User: The target is a DUF2622 domain-containing protein from Enterobacterales.

Target sequence: MANFLVRVELYDASSEHYDDLYERMRAIGFHKEVNQGGKTYDLPTGTYVGTFNVDSLAVRIMVSAIADQLSSKAASVFTCSFDDWSAYLYTSS

Starting minibinder: SIDAMIAAFQFFLQLAAKIDHPEFKAIYNEFLDAIQKKEFFKKRKSIKRKLKKFGKDHPQYAKLVQ

Computed backbone of the complex, before any changes:
Amino acid sequence: MANFLVRVELYDASSEHYDDLYERMRAIGFHKEVNQGGKTYDLPTGTYVGTFNVDSLAVRIMVSAIADQLSSKAASVFTCSFDDWSAYLYTSS
Amino acid sequence: SIDAMIAAFQFFLQLAAKIDHPEFKAIYNEFLDAIQKKEFFKKRKSIKRKLKKFGKDHPQYAKLVQ
């Protein structure tokens, strides 16, 4: 099991397309929040985290498949596994 | 549909957490290749048939791959 960060940029996309992206990302096991100190914080738009027992190539392939349908050209997708993280983020409402 | 691909991916993630076998990994890699090449719907029946055969060949995994 590894933690993955995914950043997705959709092209010529509305906020509704990013809402749809989030629903699809949730369905495959990602979320757009992080937890620290008993509080939940929002990741920036198009940024997700999840924990999976697969490699980064599998994550990237699946994310591209769901994101490209919401983008005017192939979406930009970056993913990496991580252990340590720091953030300056706003709390979830 | 995209929902069918997501459901298949969720299923493969569950299997990947529980199955450590080279024949399963080969089927999983075929699934990923089909997704990447936009051939999932062409290949999904073949991939499902290979999973069923894997379950027959390895009874300890038969219930998981159903």

All structures and binding effects here are computed estimates, untested by experiment.

The first mutant carries the binder swaps p.Leu13Tyr and p.Gln36Lys. Leu13, in helix 1, rests on target Phe52 and Val54, while Gln36, in helix 2, hydrogen-bonds to target Arg60 and touches Ile61. Tag it as better, worse or a tie.

Expert: Worse, by a large predicted margin. No reliable bound arrangement emerges, so the new contacts are unknown. Tyrosine may crowd the leucine's site, and lysine may repel target Arg60.

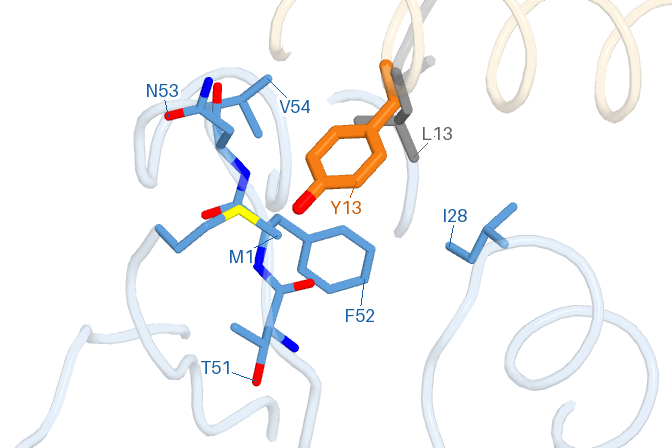
The p.Leu13Tyr swap is overlaid on the parent's pose near target Phe52 and Val54, with the old side chain gray, the new one orange and target residues blue. The close-ups each come from a single predicted structure, whose polar contacts are dashed; the text goes by what most predictions agree on, which may be fewer bonds.

User: In helix 1, Gln10 hydrogen-bonds to the backbone of target Ala27. Does binding get worse or better with p.Gln10Arg?

Expert: Better, the prediction says, so this mutant becomes the parent sequence. Arg10 loses the hydrogen bond and only grazes target Ala27, Ile28 and Gly29, which leaves the gain unexplained.

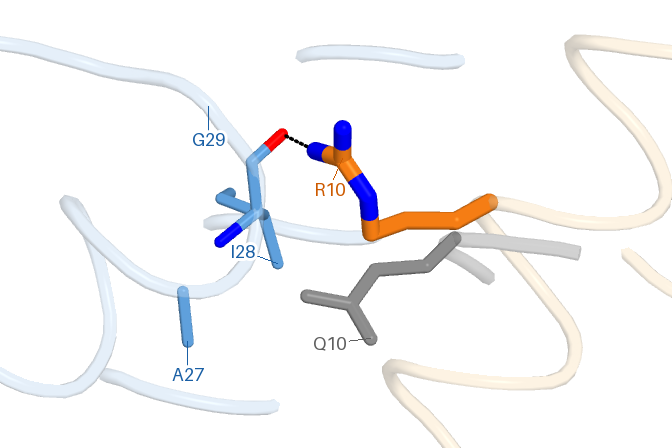
The p.Gln10Arg swap is shown beside target Ala27, Ile28 and Gly29.

User: Binder Leu13 touches target Phe52 and Val54 and has a backbone hydrogen bond to Asn53. Binder Gln36 still meets target Arg60 and Ile61. Does p.Leu13Trp with p.Gln36Val give the target a stronger partner?

Expert: No, a far weaker one is predicted, and it cannot be placed with confidence. Tryptophan is plausibly too bulky, and valine's side chain cannot hydrogen-bond to target Arg60. Either could be responsible.

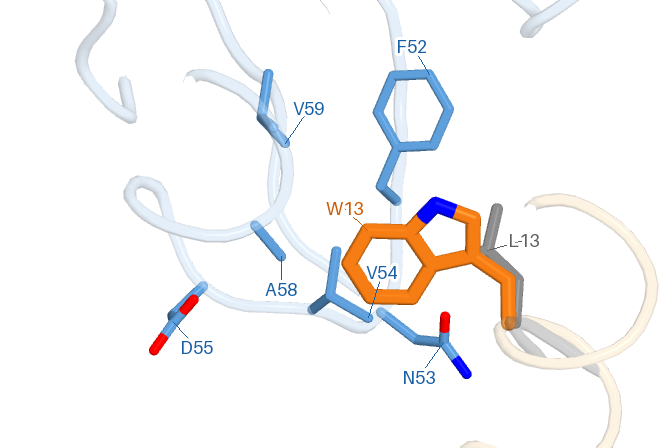
The p.Leu13Trp swap is overlaid on the parent's pose near target Phe52, Val54 and Ala58.

User: Early in helix 1, Ile2 lies against target Arg24 and Ile66, and Ile6 against target Ala27, Ile28 and Ile66. True or false: p.Ile2Phe with p.Ile6Phe would outperform the parent sequence.

Expert: False, it is expected to underperform. Phe2 trades target Ile66 for Gln69, and Phe6 adds target Arg24. Some contacts form elsewhere, but binder Phe9 leaves target Ile28 and binder Gln36 loses its hydrogen bond, suggesting that the rings shift how the binder sits.

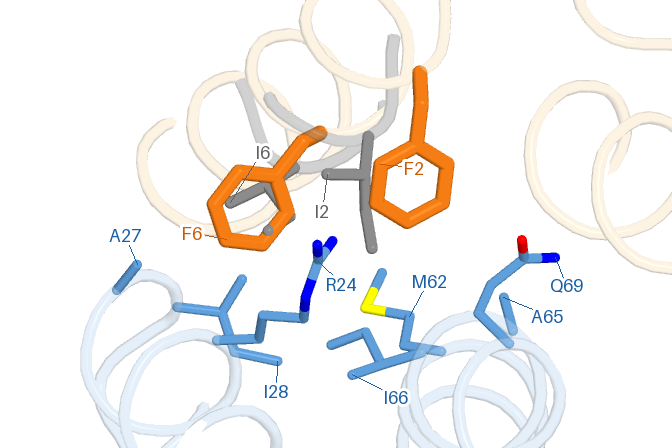
The p.Ile2Phe and p.Ile6Phe swaps appear with target Arg24, Ile28, Ile66 and Gln69.

User: Binder Arg10 brushes target Ala27 through Gly29, and binder Leu13 sits on target Phe52 and Val54. Would p.Arg10Trp with p.Leu13Gly bind more weakly or more strongly?

Expert: More weakly, as modeled. Trp10 settles on target Ile28, Gly29 and Phe52, but Gly13 hardly reaches target Asn53 and Val54. Glycine removes a hydrophobic side chain and tends to loosen helices, which may outweigh anything tryptophan adds.

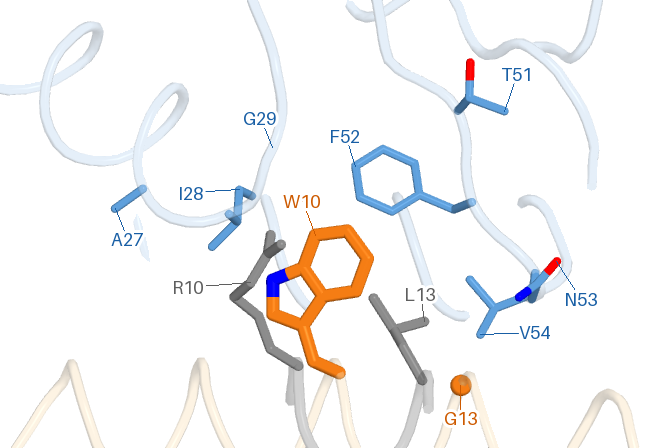
The p.Arg10Trp and p.Leu13Gly swaps appear with target Ile28, Gly29, Phe52 and Val54.

User: In helix 1, Phe9 presses on target Ile28 and Met62, while Ala17 just reaches target Asn53. Would p.Phe9Asp with p.Ala17Gly be a step backward?

Expert: Yes, predicted binding worsens sharply, with no dependable placement on the target. Burying a charge against those hydrophobic residues is probably costly, and glycine may also weaken the helix.

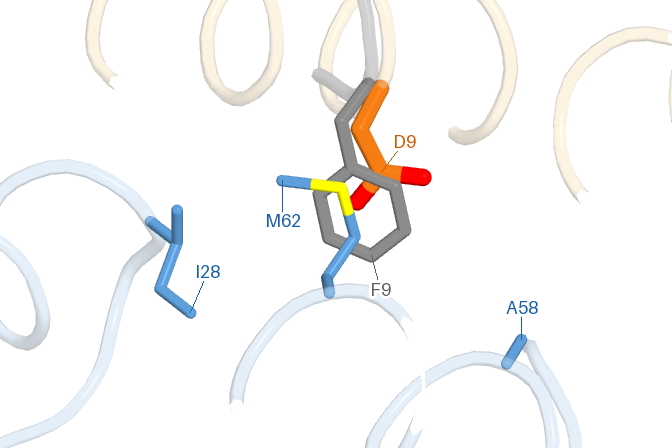
The p.Phe9Asp swap is overlaid on the parent's pose near target Ile28, Ala58 and Met62.

User: Binder Ile2 contacts target Arg24 and Ile66. Is p.Ile2Leu better, worse or a tie?

Expert: Worse, by prediction. Leu2 keeps both neighbors and adds target Gln69, so the contacts do not account for the decline.

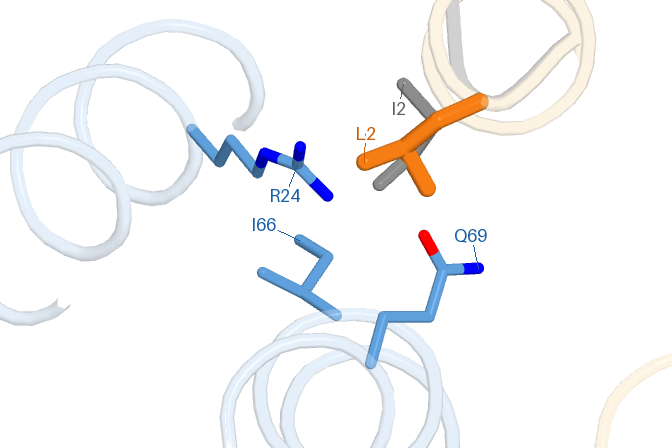
The p.Ile2Leu swap is shown with target Arg24, Ile66 and Gln69.

User: Binder Ile6 leans on target Ala27, Ile28 and Ile66, and Ala16, further along helix 1, skims target Asn53. Does binding worsen or improve with p.Ile6Arg and p.Ala16Tyr?

Expert: It is predicted to worsen greatly, and no trustworthy complex results. Arginine may put a charge on a nonpolar patch, and tyrosine may lack room beside the target loop holding Asn53.

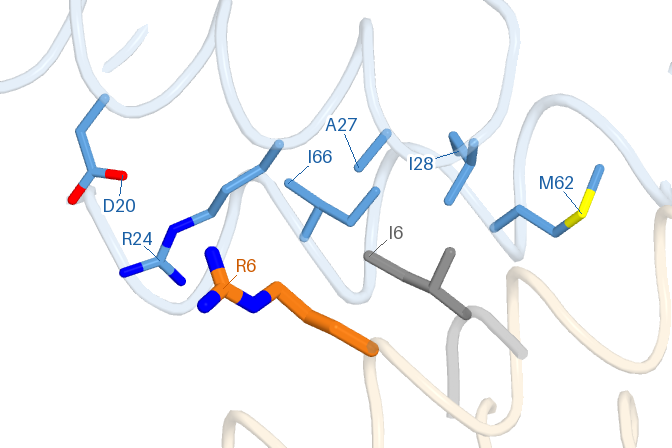
The p.Ile6Arg swap is shown near target Arg24, Ala27, Ile28 and Ile66.

User: Binder Ala17 lightly touches target Asn53, and Tyr28, in helix 2, grazes target Val54 and Ala58. Does p.Ala17Leu with p.Tyr28Lys make a stronger partner?

Expert: No, a weaker one is expected. Leu17 gains packing against target Met1 and Asn53, but Lys28 keeps only a faint contact with target Val54. Replacing a ring with a charge beside that nonpolar surface may be the cost.

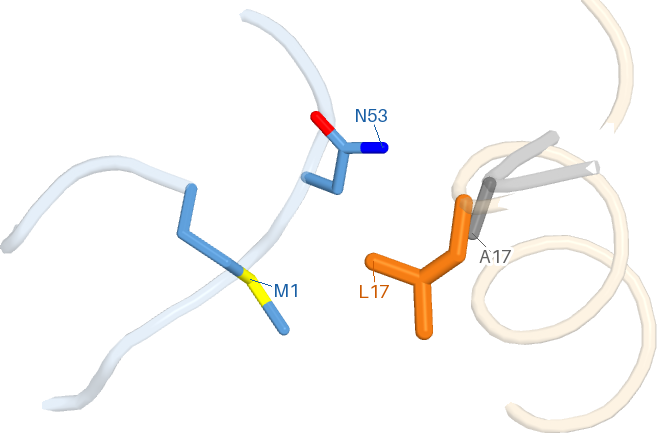
The p.Ala17Leu swap is shown beside target Met1 and Asn53.

User: Binder Phe9 rests against target Ile28 and Met62. True or false: p.Phe9His would outperform the parent sequence.

Expert: False, it is computed to fall far short, and its position on the target is uncertain. Histidine keeps a ring but is more polar, so this single swap suggests that the site needs hydrophobic character.

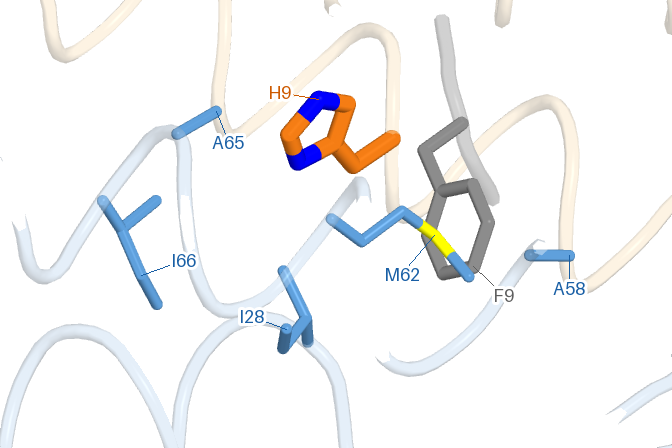
The p.Phe9His swap is shown among target Ile28, Met62 and Ile66.

User: With binder Phe9 on target Ile28 and Met62, and binder Gln36 on target Arg60 and Ile61, would p.Phe9Ile with p.Gln36Glu be a step backward?

Expert: No, it is a large predicted step forward and becomes the parent sequence. Ile9 keeps both target neighbors, while Glu36 forms a salt bridge with target Arg60 and stays on Ile61. Binder Leu13 and Tyr28 now reach target Met62, though binder Ile2 and Ile6 lose some packing. A smaller hydrophobe may allow closer seating and the charge pair may secure it, but their contributions cannot be separated.

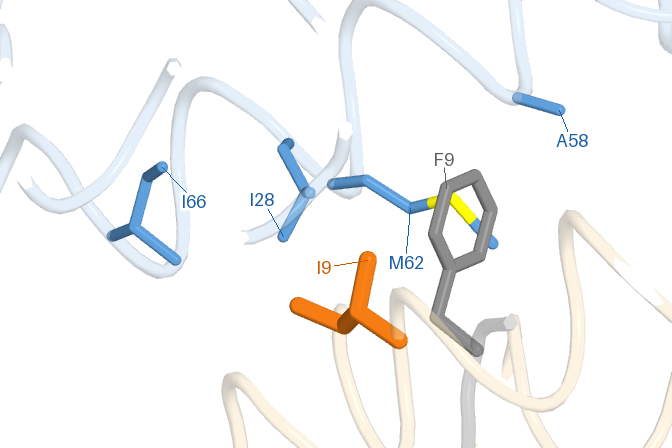
The p.Phe9Ile swap is shown among target Ile28, Ala58, Met62 and Ile66.

User: Binder Ala17 now touches target Met1, and Ile35, in helix 2, meets target Ile61. Tag p.Ala17Trp with p.Ile35Val as better, worse or a tie.

Expert: A predicted tie, so the parent sequence stays. Trp17 spreads over target Met1, Thr51, Phe52 and Asn53, and Val35 still meets target Ile61. The added surface may matter little, or the smaller valine may offset it.

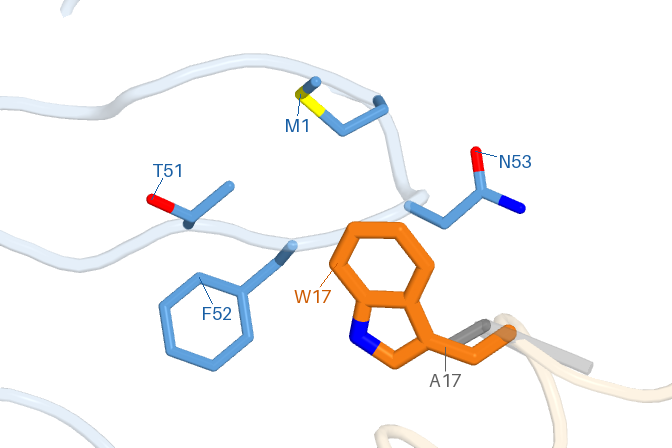
The p.Ala17Trp swap appears with target Met1, Thr51, Phe52 and Asn53.

User: Binder Ile9 contacts target Ile28 and Met62, and binder Leu13 contacts target Phe52, Val54 and Met62. Would p.Ile9Gln with p.Leu13Val weaken or strengthen binding?

Expert: Weaken it, according to the prediction. Gln9 keeps its neighbors and hydrogen-bonds to the backbone of target Met62, while Val13 loses target Val54. Binder Tyr28, Phe31 and Leu32 also come away from target Met62. The new bond probably cannot repay the burial of a polar group and the lost packing.

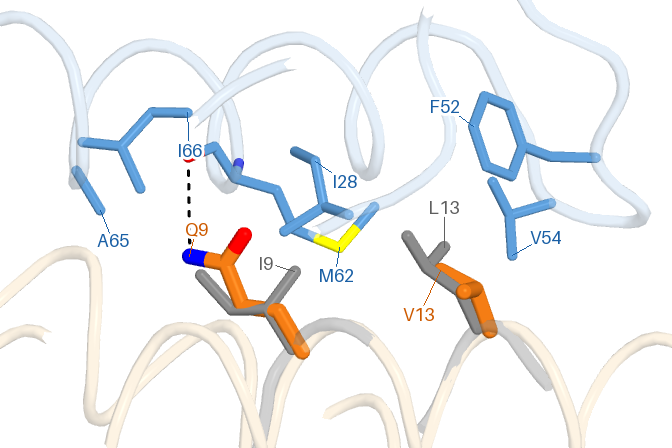
The p.Ile9Gln and p.Leu13Val swaps appear with target Ile28, Phe52, Val54 and Met62.

User: Binder Tyr28 lies on target Val54 and Met62, and binder Ile35 on target Ile61. Does binding get worse or better with p.Tyr28Phe and p.Ile35Leu?

Expert: Better, as computed, and this becomes the parent sequence. Phe28 adds target Ala58, Leu35 adds target Met62 and Ala65, and Lys38, in a binder loop, forms a salt bridge with target Asp68. Together the swaps seem to cover the target helix's nonpolar face more fully.

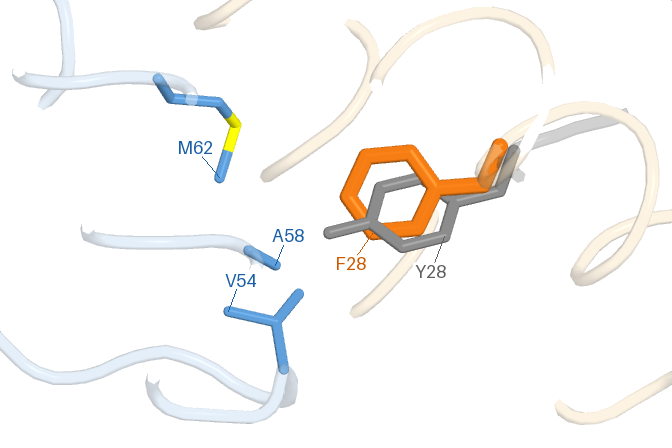
The p.Tyr28Phe swap is shown against target Val54, Ala58 and Met62.

User: Binder Ala17 now only brushes target Met1 and Asn53, while Leu32, in helix 2, nestles against target Ala58, Ile61 and Met62. Does p.Ala17His with p.Leu32Tyr give the target a stronger partner?

Expert: No, the modeled partner is weaker. His17 rests on target Met1, and Tyr32 exchanges target Met62 for Leu57. Binder Leu35 loses target Ile61, and binder Lys38 loses its salt bridge. Tyrosine may be large enough to displace helix 2, though histidine could contribute too.

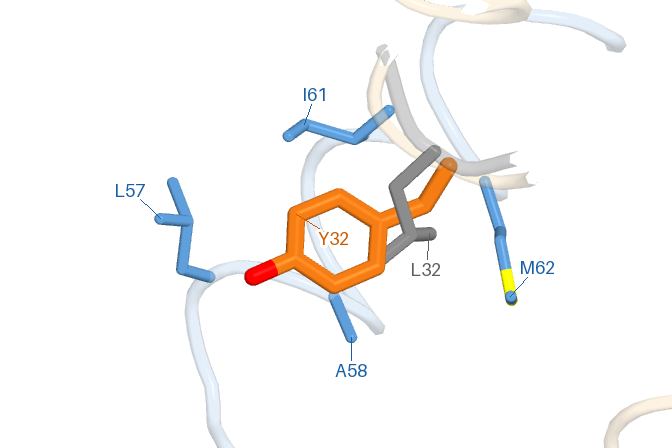
The p.Leu32Tyr swap is shown with target Leu57, Ala58, Ile61 and Met62.

User: Arg44 and Lys53, in binder helix 3, make no consistent contact with the target. True or false: p.Arg44Ala with p.Lys53Arg would outperform the parent sequence.

Expert: False, the two are expected to tie, and the parent sequence stays. Neither new residue engages the target steadily, which is probably why little changes.

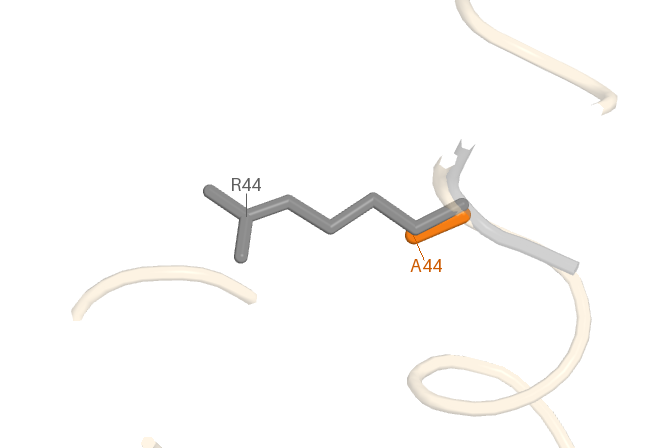
The p.Arg44Ala swap is shown with no target residue close enough to draw.

User: Binder Ile2 touches target Arg24 and Gln69, and binder Leu32 touches target Ala58, Ile61 and Met62. Would p.Ile2Glu with p.Leu32Tyr be a step backward?

Expert: Yes, predicted binding becomes far worse. Glu2 forms a salt bridge with target Arg24 and keeps Gln69, but Tyr32 again trades target Met62 for Leu57, and binder Leu35 leaves target Ile61. The drop exceeds that of the other Tyr32 mutant, hinting that glutamate hurts despite its charge pair, although the two also differ at binder position 17.

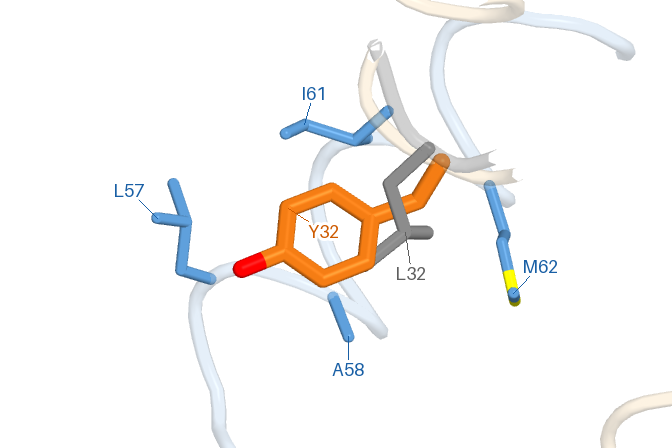
The p.Leu32Tyr swap appears beside target Leu57, Ala58, Ile61 and Met62.

User: Which sequence ranks best overall?

Expert: The one carrying p.Phe9Ile, p.Gln10Arg, p.Tyr28Phe, p.Ile35Leu and p.Gln36Glu. It is predicted to bind far better than the starting minibinder, with a confidently modeled interface.

Its sequence is: SIDAMIAAIRFFLQLAAKIDHPEFKAIFNEFLDALEKKEFFKKRKSIKRKLKKFGKDHPQYAKLVQ

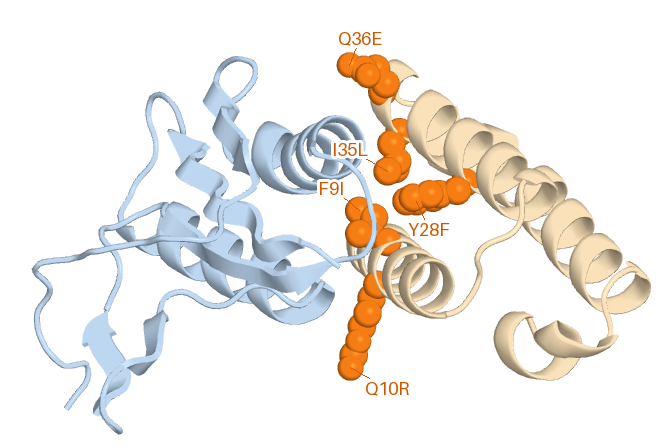
The whole complex shows the target in pale blue and the binder in pale orange, with side chains that differ from the start as orange spheres.

User: What does this target want from a binder?

Expert: The predictions favor a closely fitted hydrophobic surface around target Met62, extending to Ile28, Phe52, Val54, Ala58 and Ile61. The binder supplies it with medium-sized aliphatic residues, Ile9, Leu13, Leu32 and Leu35, plus the nonpolar ring of Phe28. At the edge, they favor complementary charges, pairing binder Glu36 with target Arg60 and binder Lys38 with target Asp68. Single swaps also favor arginine over glutamine at binder position 10 and isoleucine over leucine at position 2, for unclear reasons.

On the binder, the predictions argue against polar residues at position 9, larger or smaller replacements for Leu13, tyrosine at 32, lysine at 28, and rings or charges in place of Ile2 and Ile6. Most of that evidence comes from paired swaps, so individual blame is tentative. Extra contacts from position 17 and the swaps in helix 3 bring no evident benefit, and a new hydrogen bond or salt bridge does not appear to make up for disturbed hydrophobic packing.